Nanobody variants against HesB

A phenylalanine sits in the first strand of HesB, an Fe-S cluster assembly protein from Paenibacillus. That largely hydrophobic strand, its neighbours and a charged helical stretch make up the target site.

Target sequence: MLFVVSEKAIYSFKNDWDLKEGQYVRIYAKYVGGGSEAFSIGINVSATPIDPTLVKSIGGFNFFIEKTDAWILQDELLQIDCNEDGIFSNKISY

Starting nanobody: AVQLQASGGGFVQPGGSLRLSCAASGFTSDDYAEGWFRQAPGKEREFVSAILDEVNYTYYADSVKGRFTISRDNSKNTVYLQMNSLRAEDTATYYCARHDDIDLFNIDSADQYDVWGQGTQVTVSS

Backbone model:
């Protein structure tokens, strides 16, 4: 399972989202409509781990994925980045 | 222990091209990230580009996107940085670096990289 976060995204979490050091950030699958395979990546900064498959400390934050969402990283790279419109994610199949 | 040797630096005119090489030797894992960083005199070391071995994912600093290309030749255990359309601001000592945990999170942070090569100088005459 590969998961990358840019320094721009870390900066935005600290300064635009006002997250504190050690805070948890949940990464999850969010339905966007248009069929059973139409998913996007959701970010929830108010959640704490229940039964995670992955927890990683990145830039002072604890990013985690619950076991029920673990399939979103099978054979994929997940990138969290930031642009002028804010935080965004990309999934790259390989 | 892995050792990295960067080479291919030199003097070039603005608009010119260079290809840097980072040859790895010693025991290596199959799952790693390799990156290029650069440091101009009096400045902090800055991220240039990285490649993840498992997925062949490439990532570039905004300042070099479209001009630089990172690639890998696994038969030679060597990562290349093709630098095109060089500018005076690309003048720096270039370092290659490696992290053997493919679960790499701050791919553009020097603190995430465990092994560093000696630098190779790139000078673009302005």

Every structure and binding effect described here is computed, and none is measured. Numbering is sequential along each chain and follows no antibody scheme.

The binder's CDR3 loop lies along target L2 to E7, while CDR2 meets target L2, L77, Q79, I92 and Y94. Each candidate makes one change to the reference, the best design so far.

What happens with S109T, in CDR3, where the serine touches and hydrogen-bonds to target E7? The candidate comes out behind the starting design in the prediction. Its placement on the target is uncertain, so crowding by threonine's extra methyl group is only a possibility.

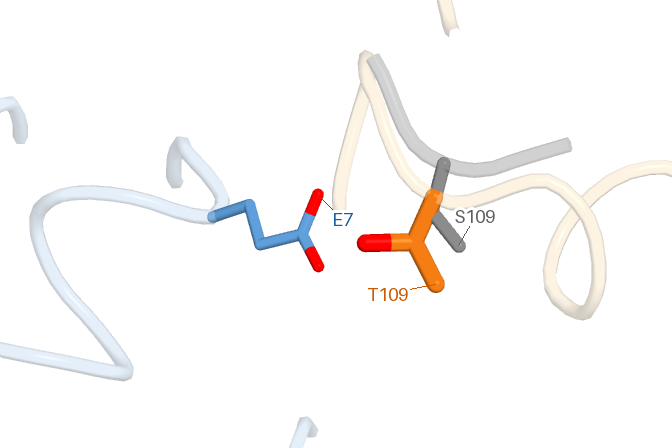
S109T beside target E7, with the old side chain gray, the new one orange and the target blue. Here and below, any dashes link polar atoms that lie close in one sampled model; a bond that most other predictions lack is treated as absent in the text.

How does D108E fare, given that this CDR3 aspartate rests against target S6 and E7 and hydrogen-bonds to the E7 backbone despite their like charges? The change is predicted to weaken binding. No reliable pose emerges, but glutamate keeps the charge, which suggests that its extra length matters.

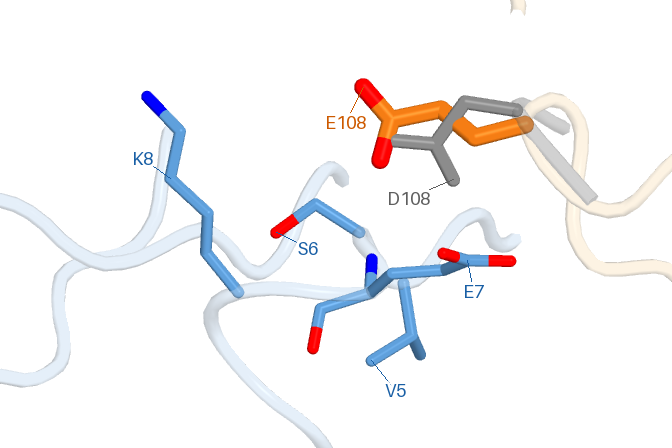
D108E overlaid on the reference pose, with target V5, S6, E7 and K8.

What does N106G do, removing a CDR3 side chain that lies against target I58? It is expected to enhance affinity, and this candidate becomes the reference. Glycine only grazes target V5 and I58, while binder D103 gains contact with target L54. The smaller, more flexible residue may let the loop settle better.

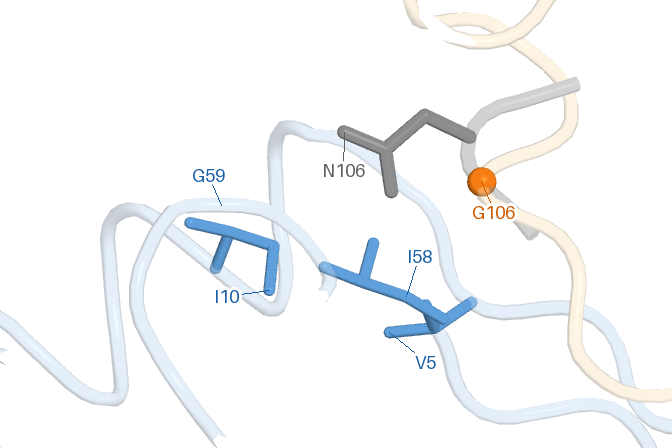
N106G among target V5, I10, I58 and G59.

Binder Q112, also in CDR3, touches target I58, so what follows from Q112Y? This is a far poorer predicted binder. The complex cannot be modelled with confidence, and no contacts explain the loss.

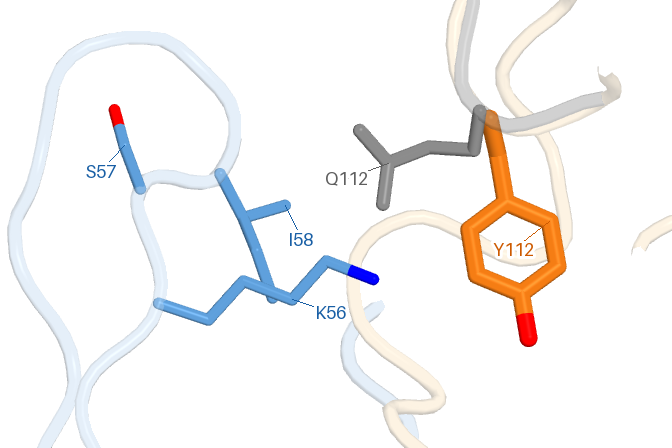
Q112Y placed on the reference pose near target K56, S57 and I58.

What is the effect of I107L, where the CDR3 isoleucine packs against target V4 and shares a backbone hydrogen bond with target V5? It is expected to reduce affinity. Leucine keeps the packing but loses the bond. Binder L104 trades its contacts with target L54 and the K56 backbone for one with I58. Binder Y59 stops packing against target D81, though binder L52 settles against target L77. Isoleucine branches next to the backbone, which may help hold the loop in a strand-like shape.

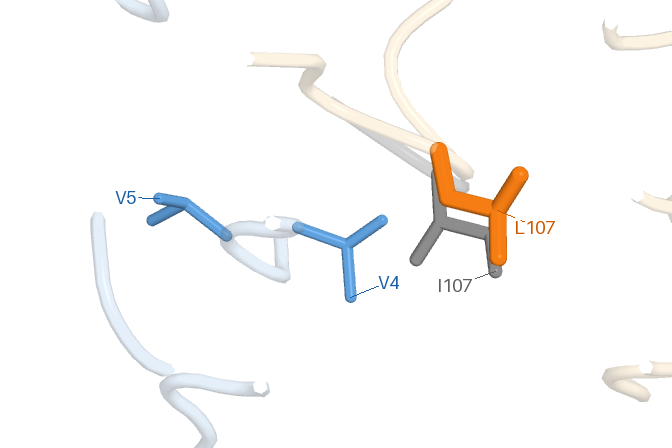
I107L beside target V4 and V5.

In CDR2, L52 only brushes target V4 and L77, so how does L52R compare? It comes out far behind in the prediction, without a dependable pose. A long, charged side chain probably fits badly beside these hydrophobic residues.

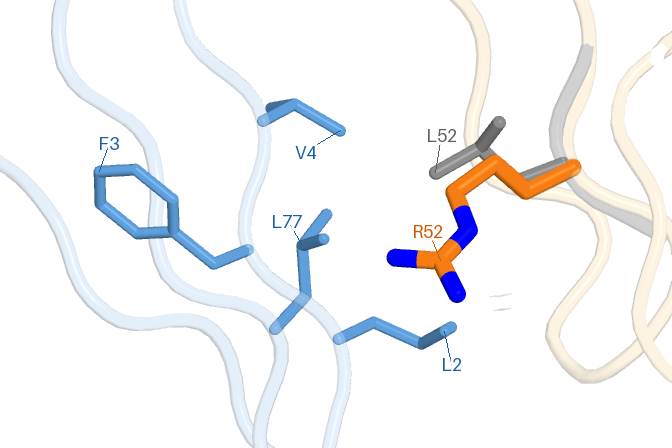
L52R overlaid on the reference pose, with target L2, F3, V4 and L77.

What about D108N, which neutralizes the aspartate lying against target S6 and the acidic E7? The change is predicted to weaken binding greatly. Its contacts cannot be assigned reliably. Asparagine is about the size of aspartate, so the negative charge appears useful despite the nearby glutamate.

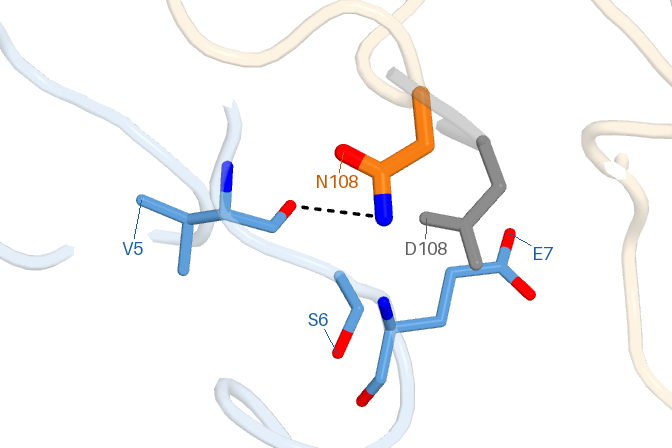
D108N next to target V5, S6 and E7.

And D108K, which replaces that same aspartate beside target E7 with a positive charge? This candidate is also a much poorer predicted binder, with no trustworthy placement. An opposite charge nearby does not guarantee a salt bridge, and lysine probably cannot reproduce aspartate's hydrogen bond to the target backbone.

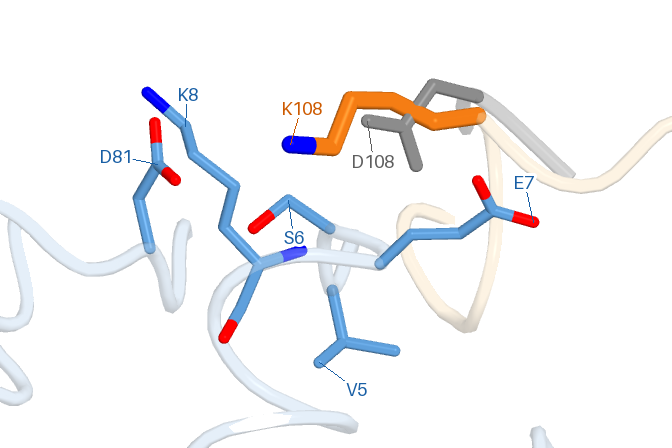
D108K laid onto the reference pose near target S6, E7, K8 and D81.

What comes of Y59S, where the CDR2 tyrosine touches target S6 and D81 and hydrogen-bonds to the latter? Affinity is expected to fall. Serine makes no lasting target contact, and the backbone bonds from binder L104 to target K56 and from binder I107 to target V5 disappear. Serine's hydroxyl seems to lack the necessary reach.

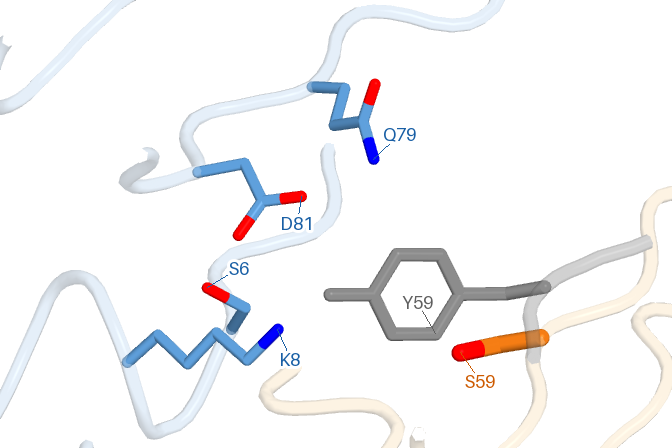
Y59S with target S6, K8, Q79 and D81.

How does L104F fare, at a CDR3 leucine that nestles among target F3, L54, V55, K56 and I65 and makes a backbone hydrogen bond to K56? It is predicted to strengthen binding and joins N106G in the reference. Phenylalanine keeps that bond and most of the packing, giving up target V55 but reaching F63 and F64. Binder Y57 also gains packing against target Q79. The larger ring likely fills this mostly hydrophobic pocket more fully.

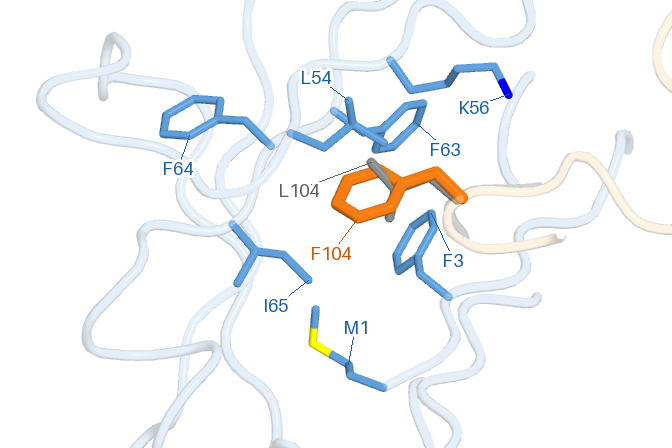
L104F among target F3, L54, K56, F63, F64 and I65.

Next along the loop, F105 pairs its backbone with target F3 and V5, so what does F105R do? It is expected to reduce affinity sharply, and no convincing pose results. Although arginine has the same backbone groups, the phenylalanine side chain may be what holds them in position.

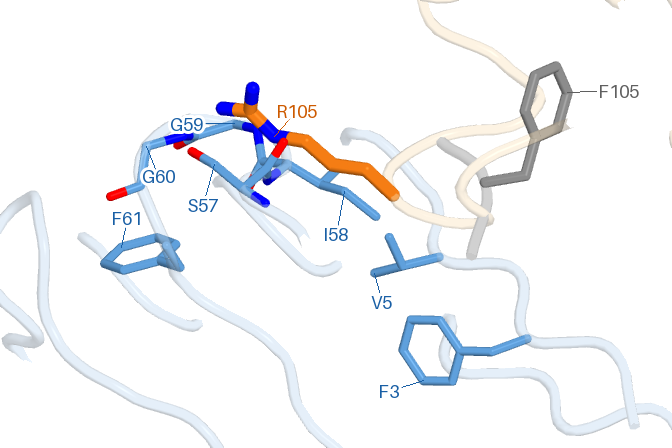
F105R placed on the reference pose, with target F3, V5, I58 and F61.

What happens with Y57F, where the CDR2 tyrosine lies against target L77, Q79 and I92 and hydrogen-bonds to Q79? The candidate comes out ahead in the prediction and becomes the reference. Phenylalanine keeps the packing without the hydrogen bond. On this fairly nonpolar patch, the bond may not repay the cost of taking a hydroxyl out of water.

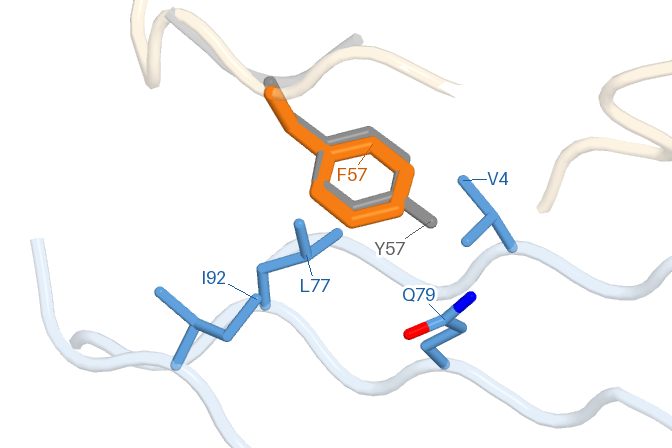
Y57F beside target V4, L77, Q79 and I92.

How does Q112Y behave in the current reference, where the glutamine only skims target I58? Again it comes out far behind in the prediction. Tyrosine finds no stable target contact, binder D103 loses target L54, and binder F104 loses target F63 and F64. The bulky ring may act indirectly, by disturbing the shape of CDR3.

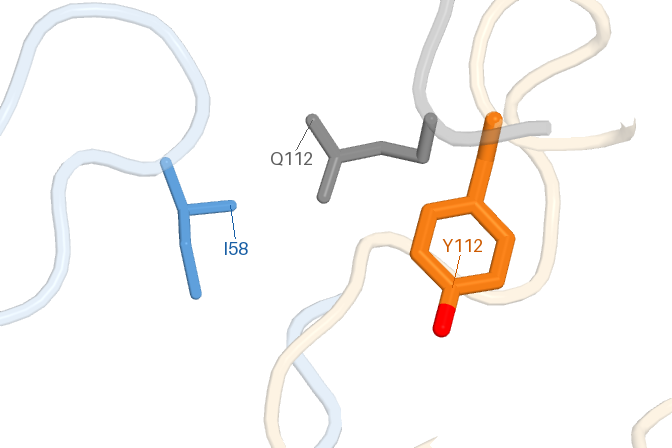
Q112Y near target I58.

What does F57R do to the position that packs against target L77, Q79 and I92? It makes a far poorer predicted binder, whose placement is unresolved. This patch seems to suit an uncharged ring, with phenylalanine preferred to tyrosine.

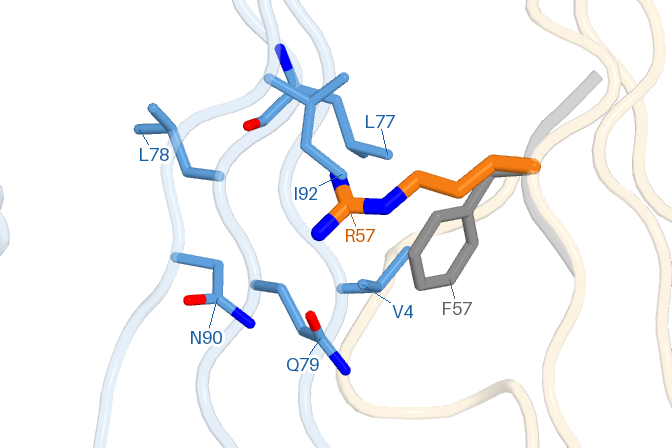
F57R overlaid on the reference pose, with target V4, L77, Q79 and I92.

What about I107M, with the isoleucine now touching target V4 and S6 and still bonded to the V5 backbone? The change is predicted to weaken binding markedly. Methionine touches target V4, V5 and S6 but lacks the backbone bond, and binder D103 loses target L54. Leucine loses the same bond, which supports a role for isoleucine's branching.

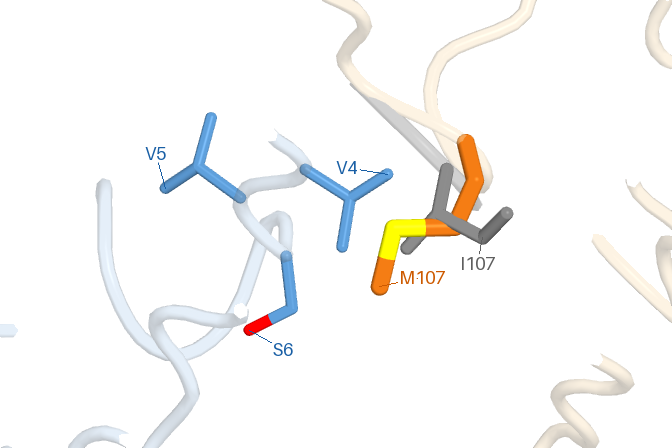
I107M alongside target V4, V5 and S6.

How does F104V compare, replacing the ring that sits among target F3, L54, K56, F63, F64 and I65? It comes out behind in the prediction. Valine retains target F3, L54 and K56 and adds I58, but no longer reaches F63, F64 or I65. As with leucine, a smaller side chain probably leaves the pocket underfilled.

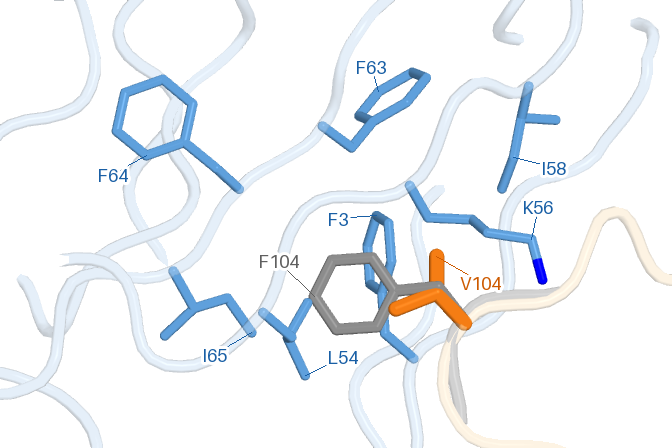
F104V among target F3, L54, K56, I58, F63, F64 and I65.

What follows from G106E, where glycine lightly touches target V5 and I58? The change is expected to reduce affinity. Glutamate packs against both and against target E7, bringing like charges together. Binder V55, D103 and F104 lose their contacts with target L2, L54 and F64, respectively. Since asparagine also trails glycine, a side chain here may hinder the loop's fit, with repulsion a possible extra cost.

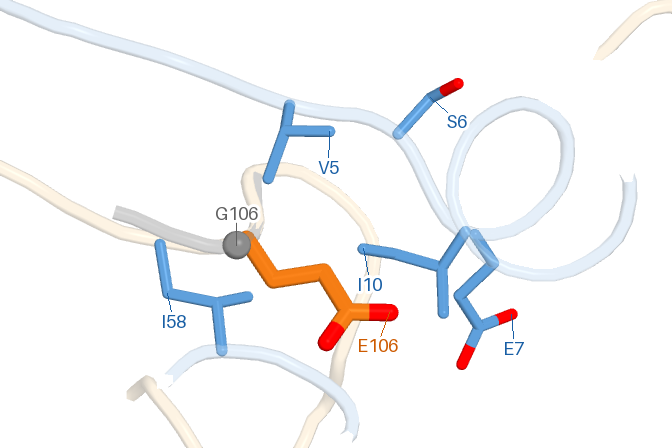
G106E with target V5, S6, E7, I10 and I58.

The best design overall carries N106G, L104F and Y57F. It is a far better predicted binder than the start, and its interface is modelled with confidence.

Final nanobody: AVQLQASGGGFVQPGGSLRLSCAASGFTSDDYAEGWFRQAPGKEREFVSAILDEVNFTYYADSVKGRFTISRDNSKNTVYLQMNSLRAEDTATYYCARHDDIDFFGIDSADQYDVWGQGTQVTVSS

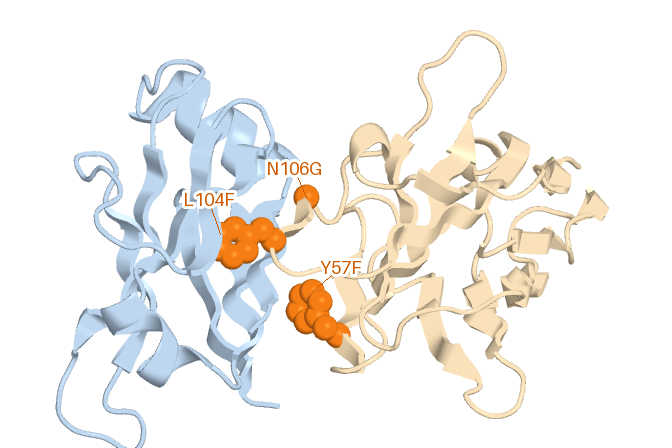
The final complex, with the target pale blue, the binder pale orange and the side chains that differ from the start as orange spheres.

The predictions favor a CDR3 that pairs its backbone with the target's first strand, through binder D103, F105 and I107 against target F3 and V5. Within that loop they prefer phenylalanine at 104 for the pocket around target F3, L54, F63 and I65, phenylalanine at 105, glycine at 106 and isoleucine at 107. Near target E7 they favor the short, hydrogen-bonding side chains of binder D108 and S109.

In CDR2, they favor a nonpolar ring at 57 against target L77 and I92, and a tyrosine at 59 that reaches target D81. Binder V55 and I102 cover target L2, and binder framework residue D62 forms a salt bridge with target K8, though no candidate tests these positions.

The largest predicted losses mark what to avoid in the binder: arginine at 52, 57 or 105, methionine at 107, asparagine or lysine at 108, and tyrosine at 112.